A Designed Minibinder Against a Cyanovirin-N Domain Protein from Aspergillus

The target is a cyanovirin-N domain-containing protein from the mold Aspergillus, and the sequence used here may be one domain of it. Proteins of this family are best known for binding mannose-rich sugars.

Target sequence: MSFQNSACNIYLDSDPGDTDRKTSLQATCNNDQGTGMTSQIKLDEALGNQDGRFSWNGQNFSNTARNVRLGMEGQREPVLHAELQDNSGEYRESEARLGEHVGNIDGQLRWNS

The binder is a 76-residue minibinder whose contacts come from two helices.

Starting binder sequence: NRDPDEVTEAELARMQRSERLQFAILNAIDALEAEGSPAARALVAALSRIANELNELNQPPHRDLIRRMRRLRRRQ

Predicted complex (target, then binder):
């Protein structure tokens, strides 16, 4: 179930002190009690870079990415954008639709099965 | 002695109101999608655009600035 249908304040977590080159998704998710809960999920756990394109069931895309940002497009579709380094060493623009892979379970962001 | 937050009570209340407004919009979208009529679909599109704009106004650079201002006010 797509998390954006029950979440607001959907951002990438870009804390300047982050030393691990990791990209996390942060959102305020409505729990089963109707309370907004701030939750994070590490996108590098499930997203990789395959020849300059996002690859689901991969990992650590951030190591070869630049200009990583999140946009809400269409009817509230959270789309991750980044330039990913391809096998030639050149950076290619790539996109990943997060709503198909991330859900909200009782106020917490979780990977969909 | 420290000011624990740079966010005032008034600012916190406005942020909480914005959050409640965003969730109210999401609830309205859910109800309209269940109806499915052409008029409901048009309203979903308009409400979705409004929700996207509210989310953009709270993007990390804006939130990061508020967080950094809090840090500076604490005089760590």

The site on the target combines strands and loops. One part runs from A7 through I10 into Y11, with T28 and N30 beside it in the modelled contacts. Another part is formed by M72, G74, Q75 and R76. In the starting design, helix 1 of the binder sets Q22, F23 and L26 against the target: F23 meets A7, C8, T28 and N30, while L26 meets S6, A7 and R76. Helix 2 brings S48, A51 and N52 to the M72-R76 part, and N55, N58, Q59 and P60 to N9, I10 and Y11.

Every structure and every effect on binding described here is computed by a structure prediction model; none has been measured in a laboratory. Each mutant is compared with the running best, which changes only when a mutant is predicted to beat it.

Problem: S48 sits on binder helix 2 and rests against target Q75. Does S48->D weaken the predicted interaction between the binder and the target?

Solution: Yes, the mutant is predicted to bind less well, and the starting design remains the running best. S48 is small and polar, whereas D48 brings a negative charge. The model does not place this mutant reliably, so there is no trustworthy new contact to read, and the contacts cannot explain the loss.

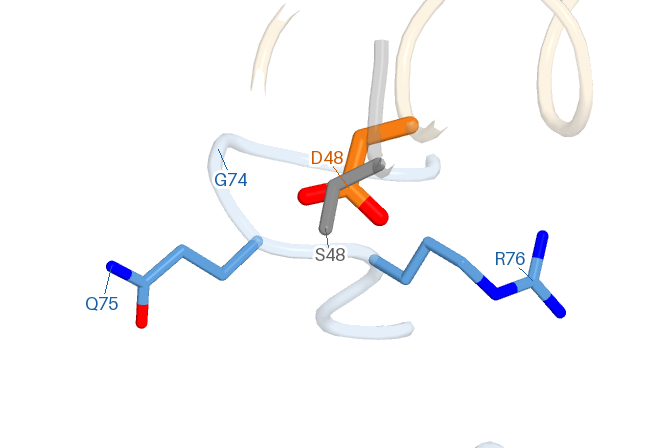
Close-up of S48->D with target residues G74, Q75 and R76; the old side chain is gray, the new one orange and the target's residues blue. Here and below, any dashes link polar atoms that lie close in one sampled model; the text goes by what most predictions agree on, which may be fewer bonds.

Problem: N52, on binder helix 2, lies against target M72 and R76 and hydrogen bonds to the backbone of G74. Which better describes the N52->I variant by prediction: a stronger binder than the running best, or a weaker one?

Solution: A stronger binder, by a large predicted margin, so I52 is carried forward. The replacement gives up the hydrogen bond to G74 but still rests against M72 and R76. Isoleucine is nonpolar, which probably suits M72 better than a polar amide does. Elsewhere, binder E19 gains a hydrogen bond to target N9.

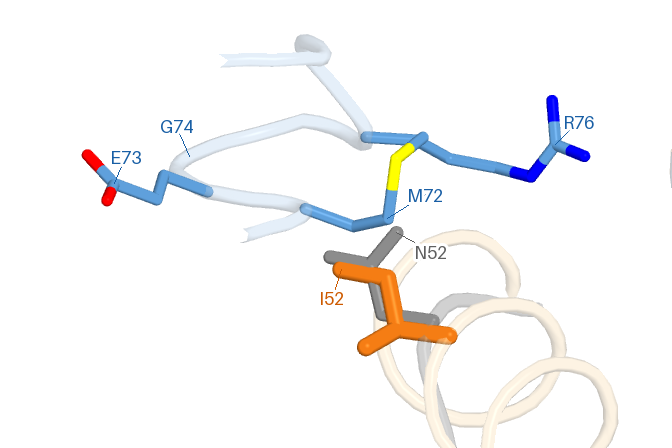
Close-up of N52->I with target residues M72, E73, G74 and R76.

Problem: N58, on binder helix 2, hydrogen bonds to target N9 through its side chain and to Y11 through its backbone. Does N58->W improve predicted binding to the target?

Solution: No, it makes predicted binding worse, and the I52 design stays the running best. W58 finds no lasting contact with the target, and the binder shifts in its modelled position. Binder Q59 and P60 also lose their contacts with Y11, while F23 gains one with G36. A large aromatic ring is a poor substitute for an amide beside polar N9, which likely accounts for part of the loss.

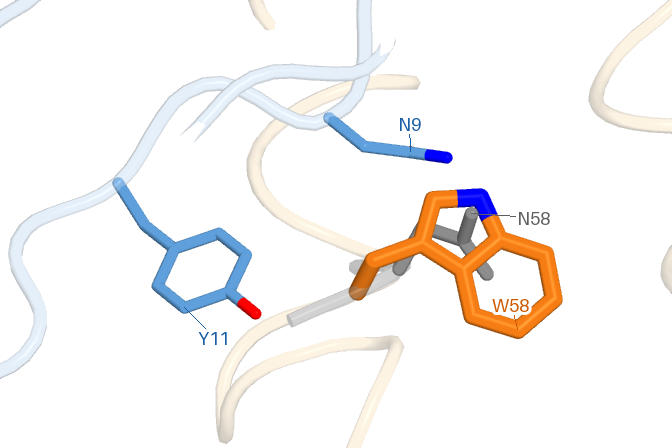
Close-up of N58->W with target residues N9 and Y11.

Problem: E19, on binder helix 1, hydrogen bonds to target N9. Does E19->S weaken the predicted interaction between the binder and the target?

Solution: Yes, the interaction is predicted to weaken, and E19 is kept. The contacts do not readily explain this: S19 still hydrogen bonds to N9, and binder R67 even gains a salt bridge with target D13. The replacement is shorter and uncharged, so something beyond that one hydrogen bond may matter here.

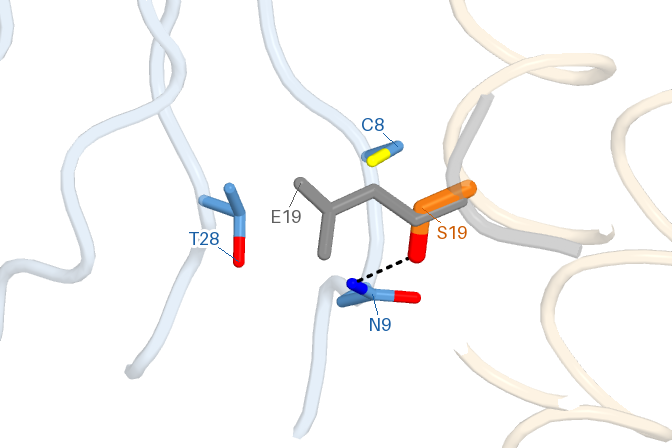
Close-up of E19->S with target residues C8, N9 and T28.

Problem: R71, on binder helix 2, forms a salt bridge with target D15. Which better describes the R71->A variant by prediction: a stronger binder than the running best, or a weaker one?

Solution: Neither; it is predicted to bind about equally well, and R71 stays in the running best. A71 is small and uncharged and makes no lasting contact with the target, so the salt bridge is gone. The hydrogen bond from binder E19 to N9 disappears too. The D15 salt bridge therefore seems to add little to the prediction.

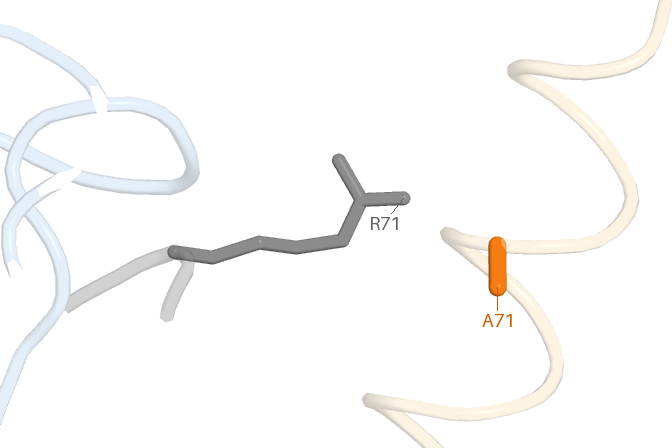
Close-up of R71->A, with the old binder laid onto the new pose; no target residue is close enough to be drawn.

Problem: R67, also on binder helix 2, only grazes target D15 in the running best. Does R67->N improve predicted binding to the target?

Solution: No, it makes predicted binding much worse, and R67 is retained. The replacement removes a positive charge near an acidic part of the target, which may be what hurts. That remains tentative, because the old contact is slight and the mutant's placement is too uncertain to show what N67 does.

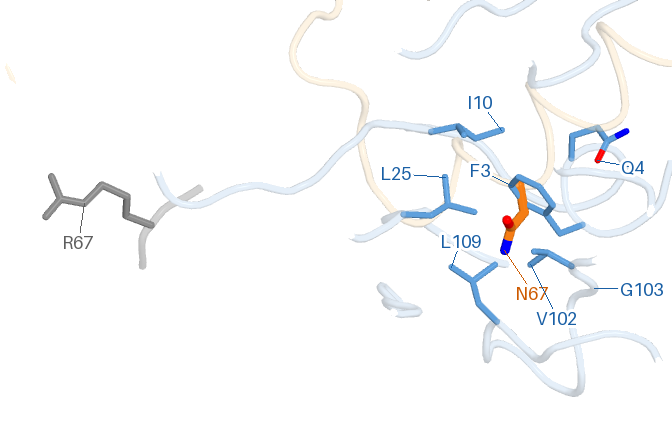
Close-up of R67->N, with the variant laid onto the earlier design's pose, showing target residues F3, Q4, I10, L25, V102, G103 and L109.

Problem: R74, near the end of binder helix 2, forms salt bridges with target D15 and D18. Does R74->N weaken the predicted interaction between the binder and the target?

Solution: Yes, it is predicted to weaken the interaction greatly, so R74 stays. N74 is uncharged and makes no lasting contact with the target. The modelled position shifts, and hydrogen bonds from E19 to N9 and from the Q59 backbone to Y11 are lost. Losing a positive charge that faces two acids is a likely contributor.

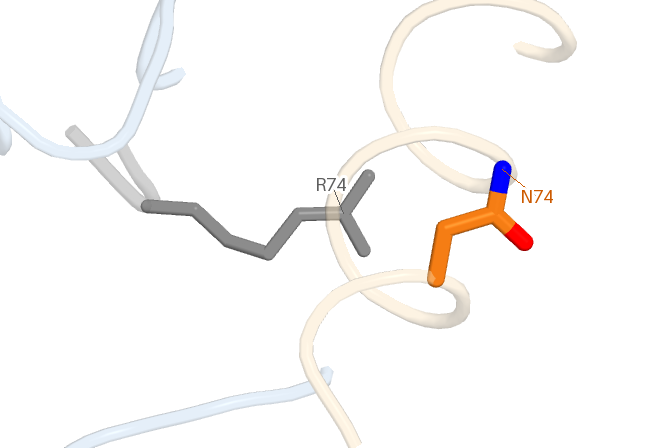
Close-up of R74->N, with the old binder laid onto the new pose; no target residue is close enough to be drawn.

Problem: F23, on binder helix 1, lies against target A7, C8, T28 and N30. Which better describes the F23->L variant by prediction: a stronger binder than the running best, or a weaker one?

Solution: A much weaker one, and F23 is kept. L23 is still nonpolar, but it is smaller and lacks the aromatic ring, and it touches only C8. The binder shifts, bringing E19 against T28 and N55 against Y11, yet these gains do not rescue the prediction. The lost breadth of contact probably matters most.

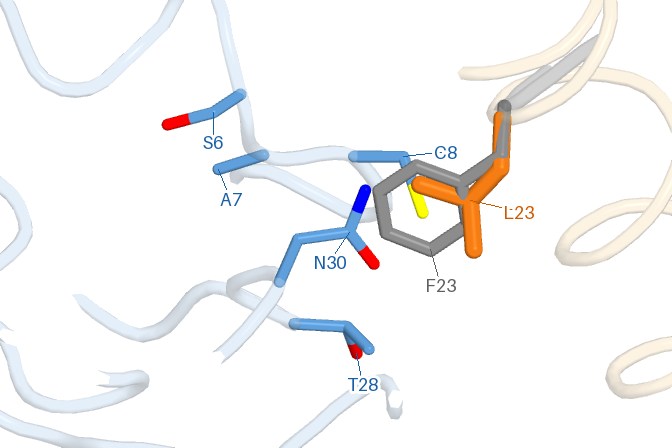
Close-up of F23->L with target residues S6, A7, C8, T28 and N30.

Problem: N58 still holds N9 and Y11, while I66, further along binder helix 2, has no lasting contact with the target. Does N58->W + I66->R improve predicted binding to the target?

Solution: No, the double mutant is predicted to bind worse, and neither replacement is kept. W58 now rests against N9 and R66 against Y11, but hydrogen bonds from E19 to N9 and from the backbones of N55, N58 and Q59 to Y11 are gone. N58->W also loses on its own against this running best, so it may account for the result; the effect of I66->R is not isolated.

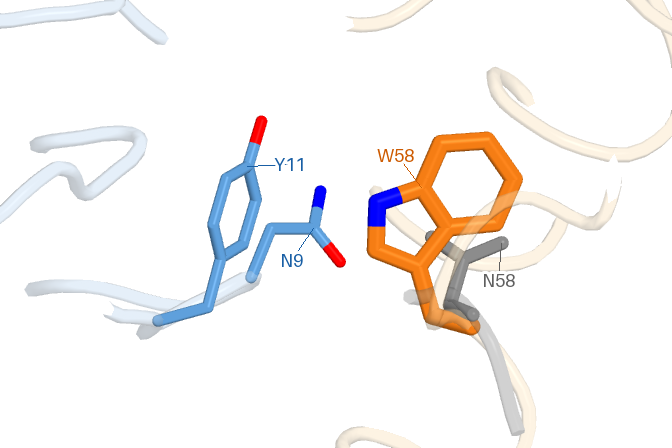
Close-up of N58->W with target residues N9 and Y11.

Problem: E19, on binder helix 1, hydrogen bonds to N9, and I52, on helix 2, lies against M72 and R76. Does E19->R + I52->V weaken the predicted interaction between the binder and the target?

Solution: Yes, by a large predicted margin, and the running best is unchanged. R19 reverses the charge and rests against C8 and T28 instead of bonding to N9. V52, slightly smaller than isoleucine, keeps both of its neighbors. The lost hydrogen bond suggests that position 19 contributes, but the two effects cannot be separated.

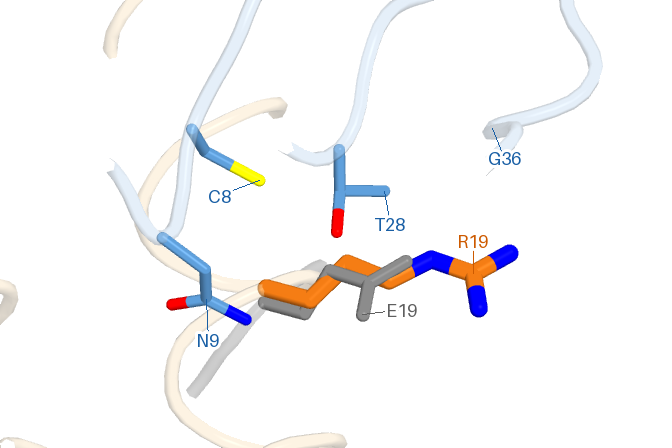
Close-up of E19->R with target residues C8, N9, T28 and G36.

Problem: V44, on binder helix 2, only grazes target Q75, while N58 bonds to N9 and Y11. Which better describes the V44->T + N58->R variant by prediction: a stronger binder than the running best, or a weaker one?

Solution: A much weaker one, so V44 and N58 both stay. T44 keeps the same slight touch on Q75, but R58 merely brushes N9. The position shifts, and E19 loses N9 while the backbones of N55 and Q59 lose Y11; F23 gains G36. The long, charged R58 appears to replace the amide poorly, though the pair was tested only together.

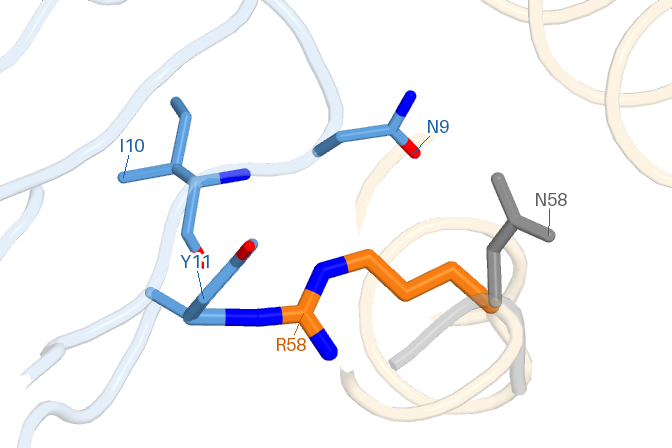
Close-up of N58->R with target residues N9, I10 and Y11.

Problem: I52, on binder helix 2, rests against target M72 and R76. Does I52->F improve predicted binding to the target?

Solution: No, it makes predicted binding much worse, and I52 remains. F52 keeps M72 but trades R76 for Q75, and the binder shifts. L26 loses R76, S48 loses Q75, and E19 exchanges its hydrogen bond to N9 for contact with T28. F23 gains G36, and E33 gains a salt bridge with R76, without making up the difference. The bulkier aromatic ring probably fits this spot less well.

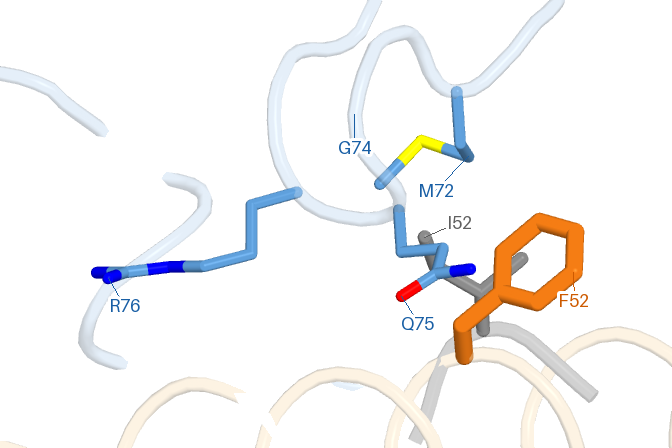
Close-up of I52->F with target residues M72, G74, Q75 and R76.

Problem: L26, on binder helix 1, lies against target S6, A7 and R76. Does L26->M weaken the predicted interaction between the binder and the target?

Solution: Yes, it is predicted to weaken it greatly, and L26 is kept. M26 is also nonpolar and touches the same three residues. The only listed loss is the hydrogen bond from E19 to N9, so the contacts do not adequately explain so large a drop.

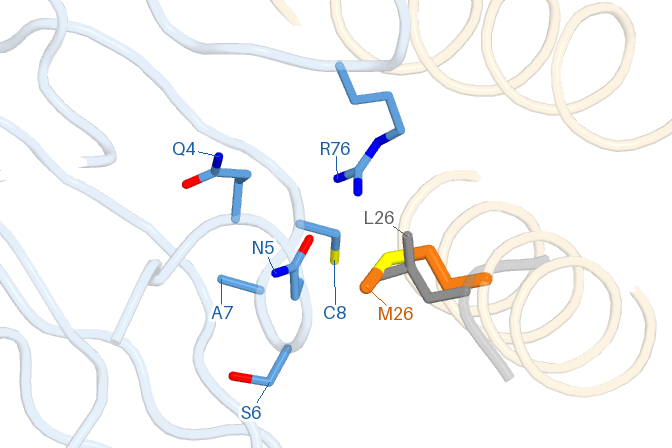
Close-up of L26->M with target residues Q4, N5, S6, A7, C8 and R76.

Problem: On binder helix 2, S48 rests against Q75, and N58 bonds to N9 and Y11. Which better describes the S48->D + N58->W variant by prediction: a stronger binder than the running best, or a weaker one?

Solution: A stronger binder, and D48 and W58 join I52 in the running best. D48 touches Q75 and R76 and forms a salt bridge with R76, a sensible match of opposite charges. W58 only skims N9, and several contacts with Y11 are lost. As the position shifts, E19 contacts and hydrogen bonds to T28, and F23 reaches G36. N58->W alone is predicted to lose in the I52 design, so the gain depends on the combination; S48->D alone is untested there.

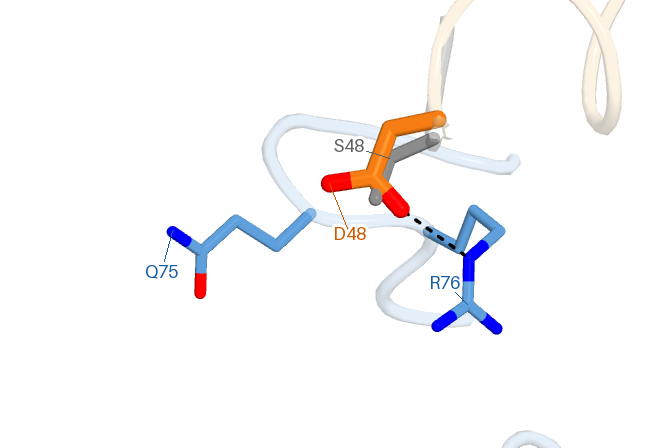
Close-up of S48->D with target residues Q75 and R76.

Problem: R67, on binder helix 2, now forms a salt bridge with target D13. Does R67->K improve predicted binding to the target?

Solution: No, it makes predicted binding much worse, and R67 stays. K67 keeps the positive charge but makes no lasting contact with the target. Binder H62 also loses N9, and E19 loses its hydrogen bond to T28, while Q22 gains a bond to the N9 backbone and I66 touches Y11. Charge alone seems insufficient at this position.

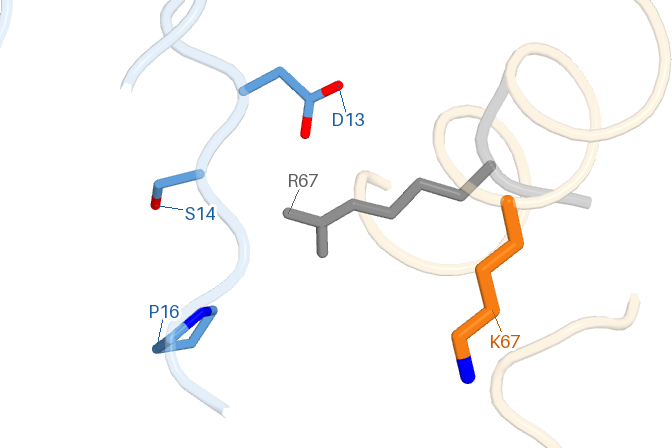
Close-up of R67->K with target residues D13, S14 and P16.

Problem: D48, on binder helix 2, touches target Q75 and R76 and forms a salt bridge with R76. Does D48->N weaken the predicted interaction between the binder and the target?

Solution: No, the interaction is predicted to tighten, and N48 replaces D48 in the running best. The salt bridge disappears, but N48 still rests against Q75 and R76 and adds a hydrogen bond to Q75. A neutral amide may simply suit a neighboring amide better than an acid does.

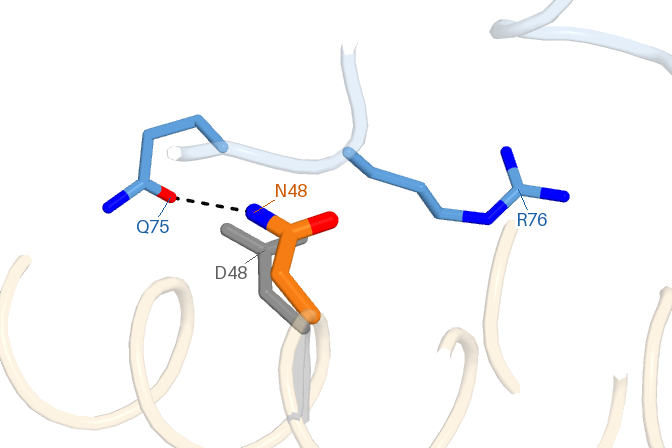
Close-up of D48->N with target residues Q75 and R76.

Problem: E19, on binder helix 1, now rests against target C8 and T28 and hydrogen bonds to T28. Which better describes the E19->T variant by prediction: a stronger binder than the running best, or a weaker one?

Solution: A much weaker one, so E19 is retained. T19 hydrogen bonds to N9 but no longer touches C8 or T28. Binder H62 also loses its contacts with N9 and Y11. The shorter, uncharged side chain probably cannot cover what glutamate does here.

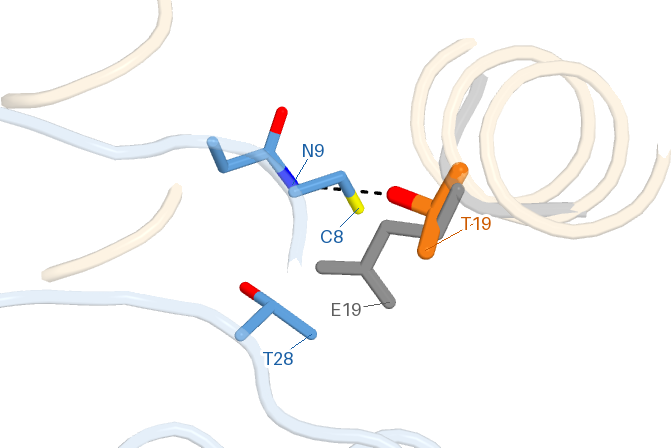
Close-up of E19->T with target residues C8, N9 and T28.

The overall best design carries S48->N, N52->I and N58->W relative to the start, and is predicted to bind far better than the starting design.

Final binder sequence: NRDPDEVTEAELARMQRSERLQFAILNAIDALEAEGSPAARALVAALNRIAIELNELWQPPHRDLIRRMRRLRRRQ

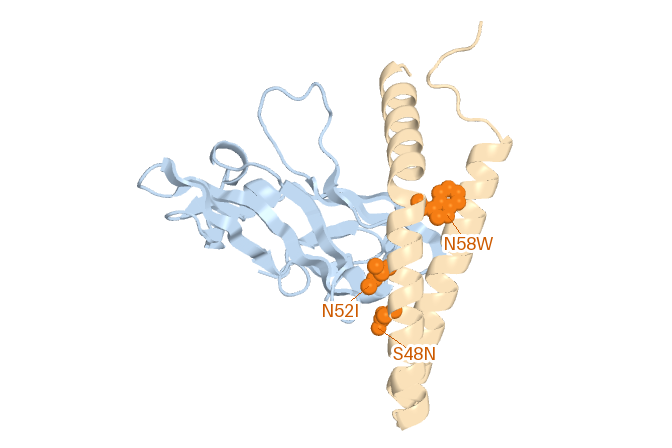
The whole final complex, with the target pale blue, the binder pale orange and the side chains that differ from the start shown as orange spheres.

What does this target want from a binder? On helix 1, the predictions favor a broad aromatic side chain at F23, set against A7, C8, T28, N30 and G36, and leucine at L26, near S6 and R76. Leucine at 23 and methionine at 26 both fare much worse. Glutamate is favored at 19, beside C8 and T28; serine and threonine lose, as does arginine, though arginine was tried only alongside I52->V.

On helix 2, a mid-sized nonpolar residue is favored at 52, against M72 and R76. Isoleucine beats asparagine and phenylalanine, while valine remains unresolved. At 48, a neutral amide that bonds to Q75 is preferred to aspartate in the final setting. Position 58 is the least settled: tryptophan loses alone but belongs to the winning combination with a changed residue 48, so it is not a safe replacement by itself.

The acidic side of the target, around D13, D15 and D18, favors arginine at 67 and 74. Lysine fails at 67 and asparagine fails at both, whereas R71 appears dispensable. The predictions therefore advise against trimming F23, adding bulk at 52 or removing the arginines at 67 and 74. They also suggest rechecking a rejected replacement when its surroundings change.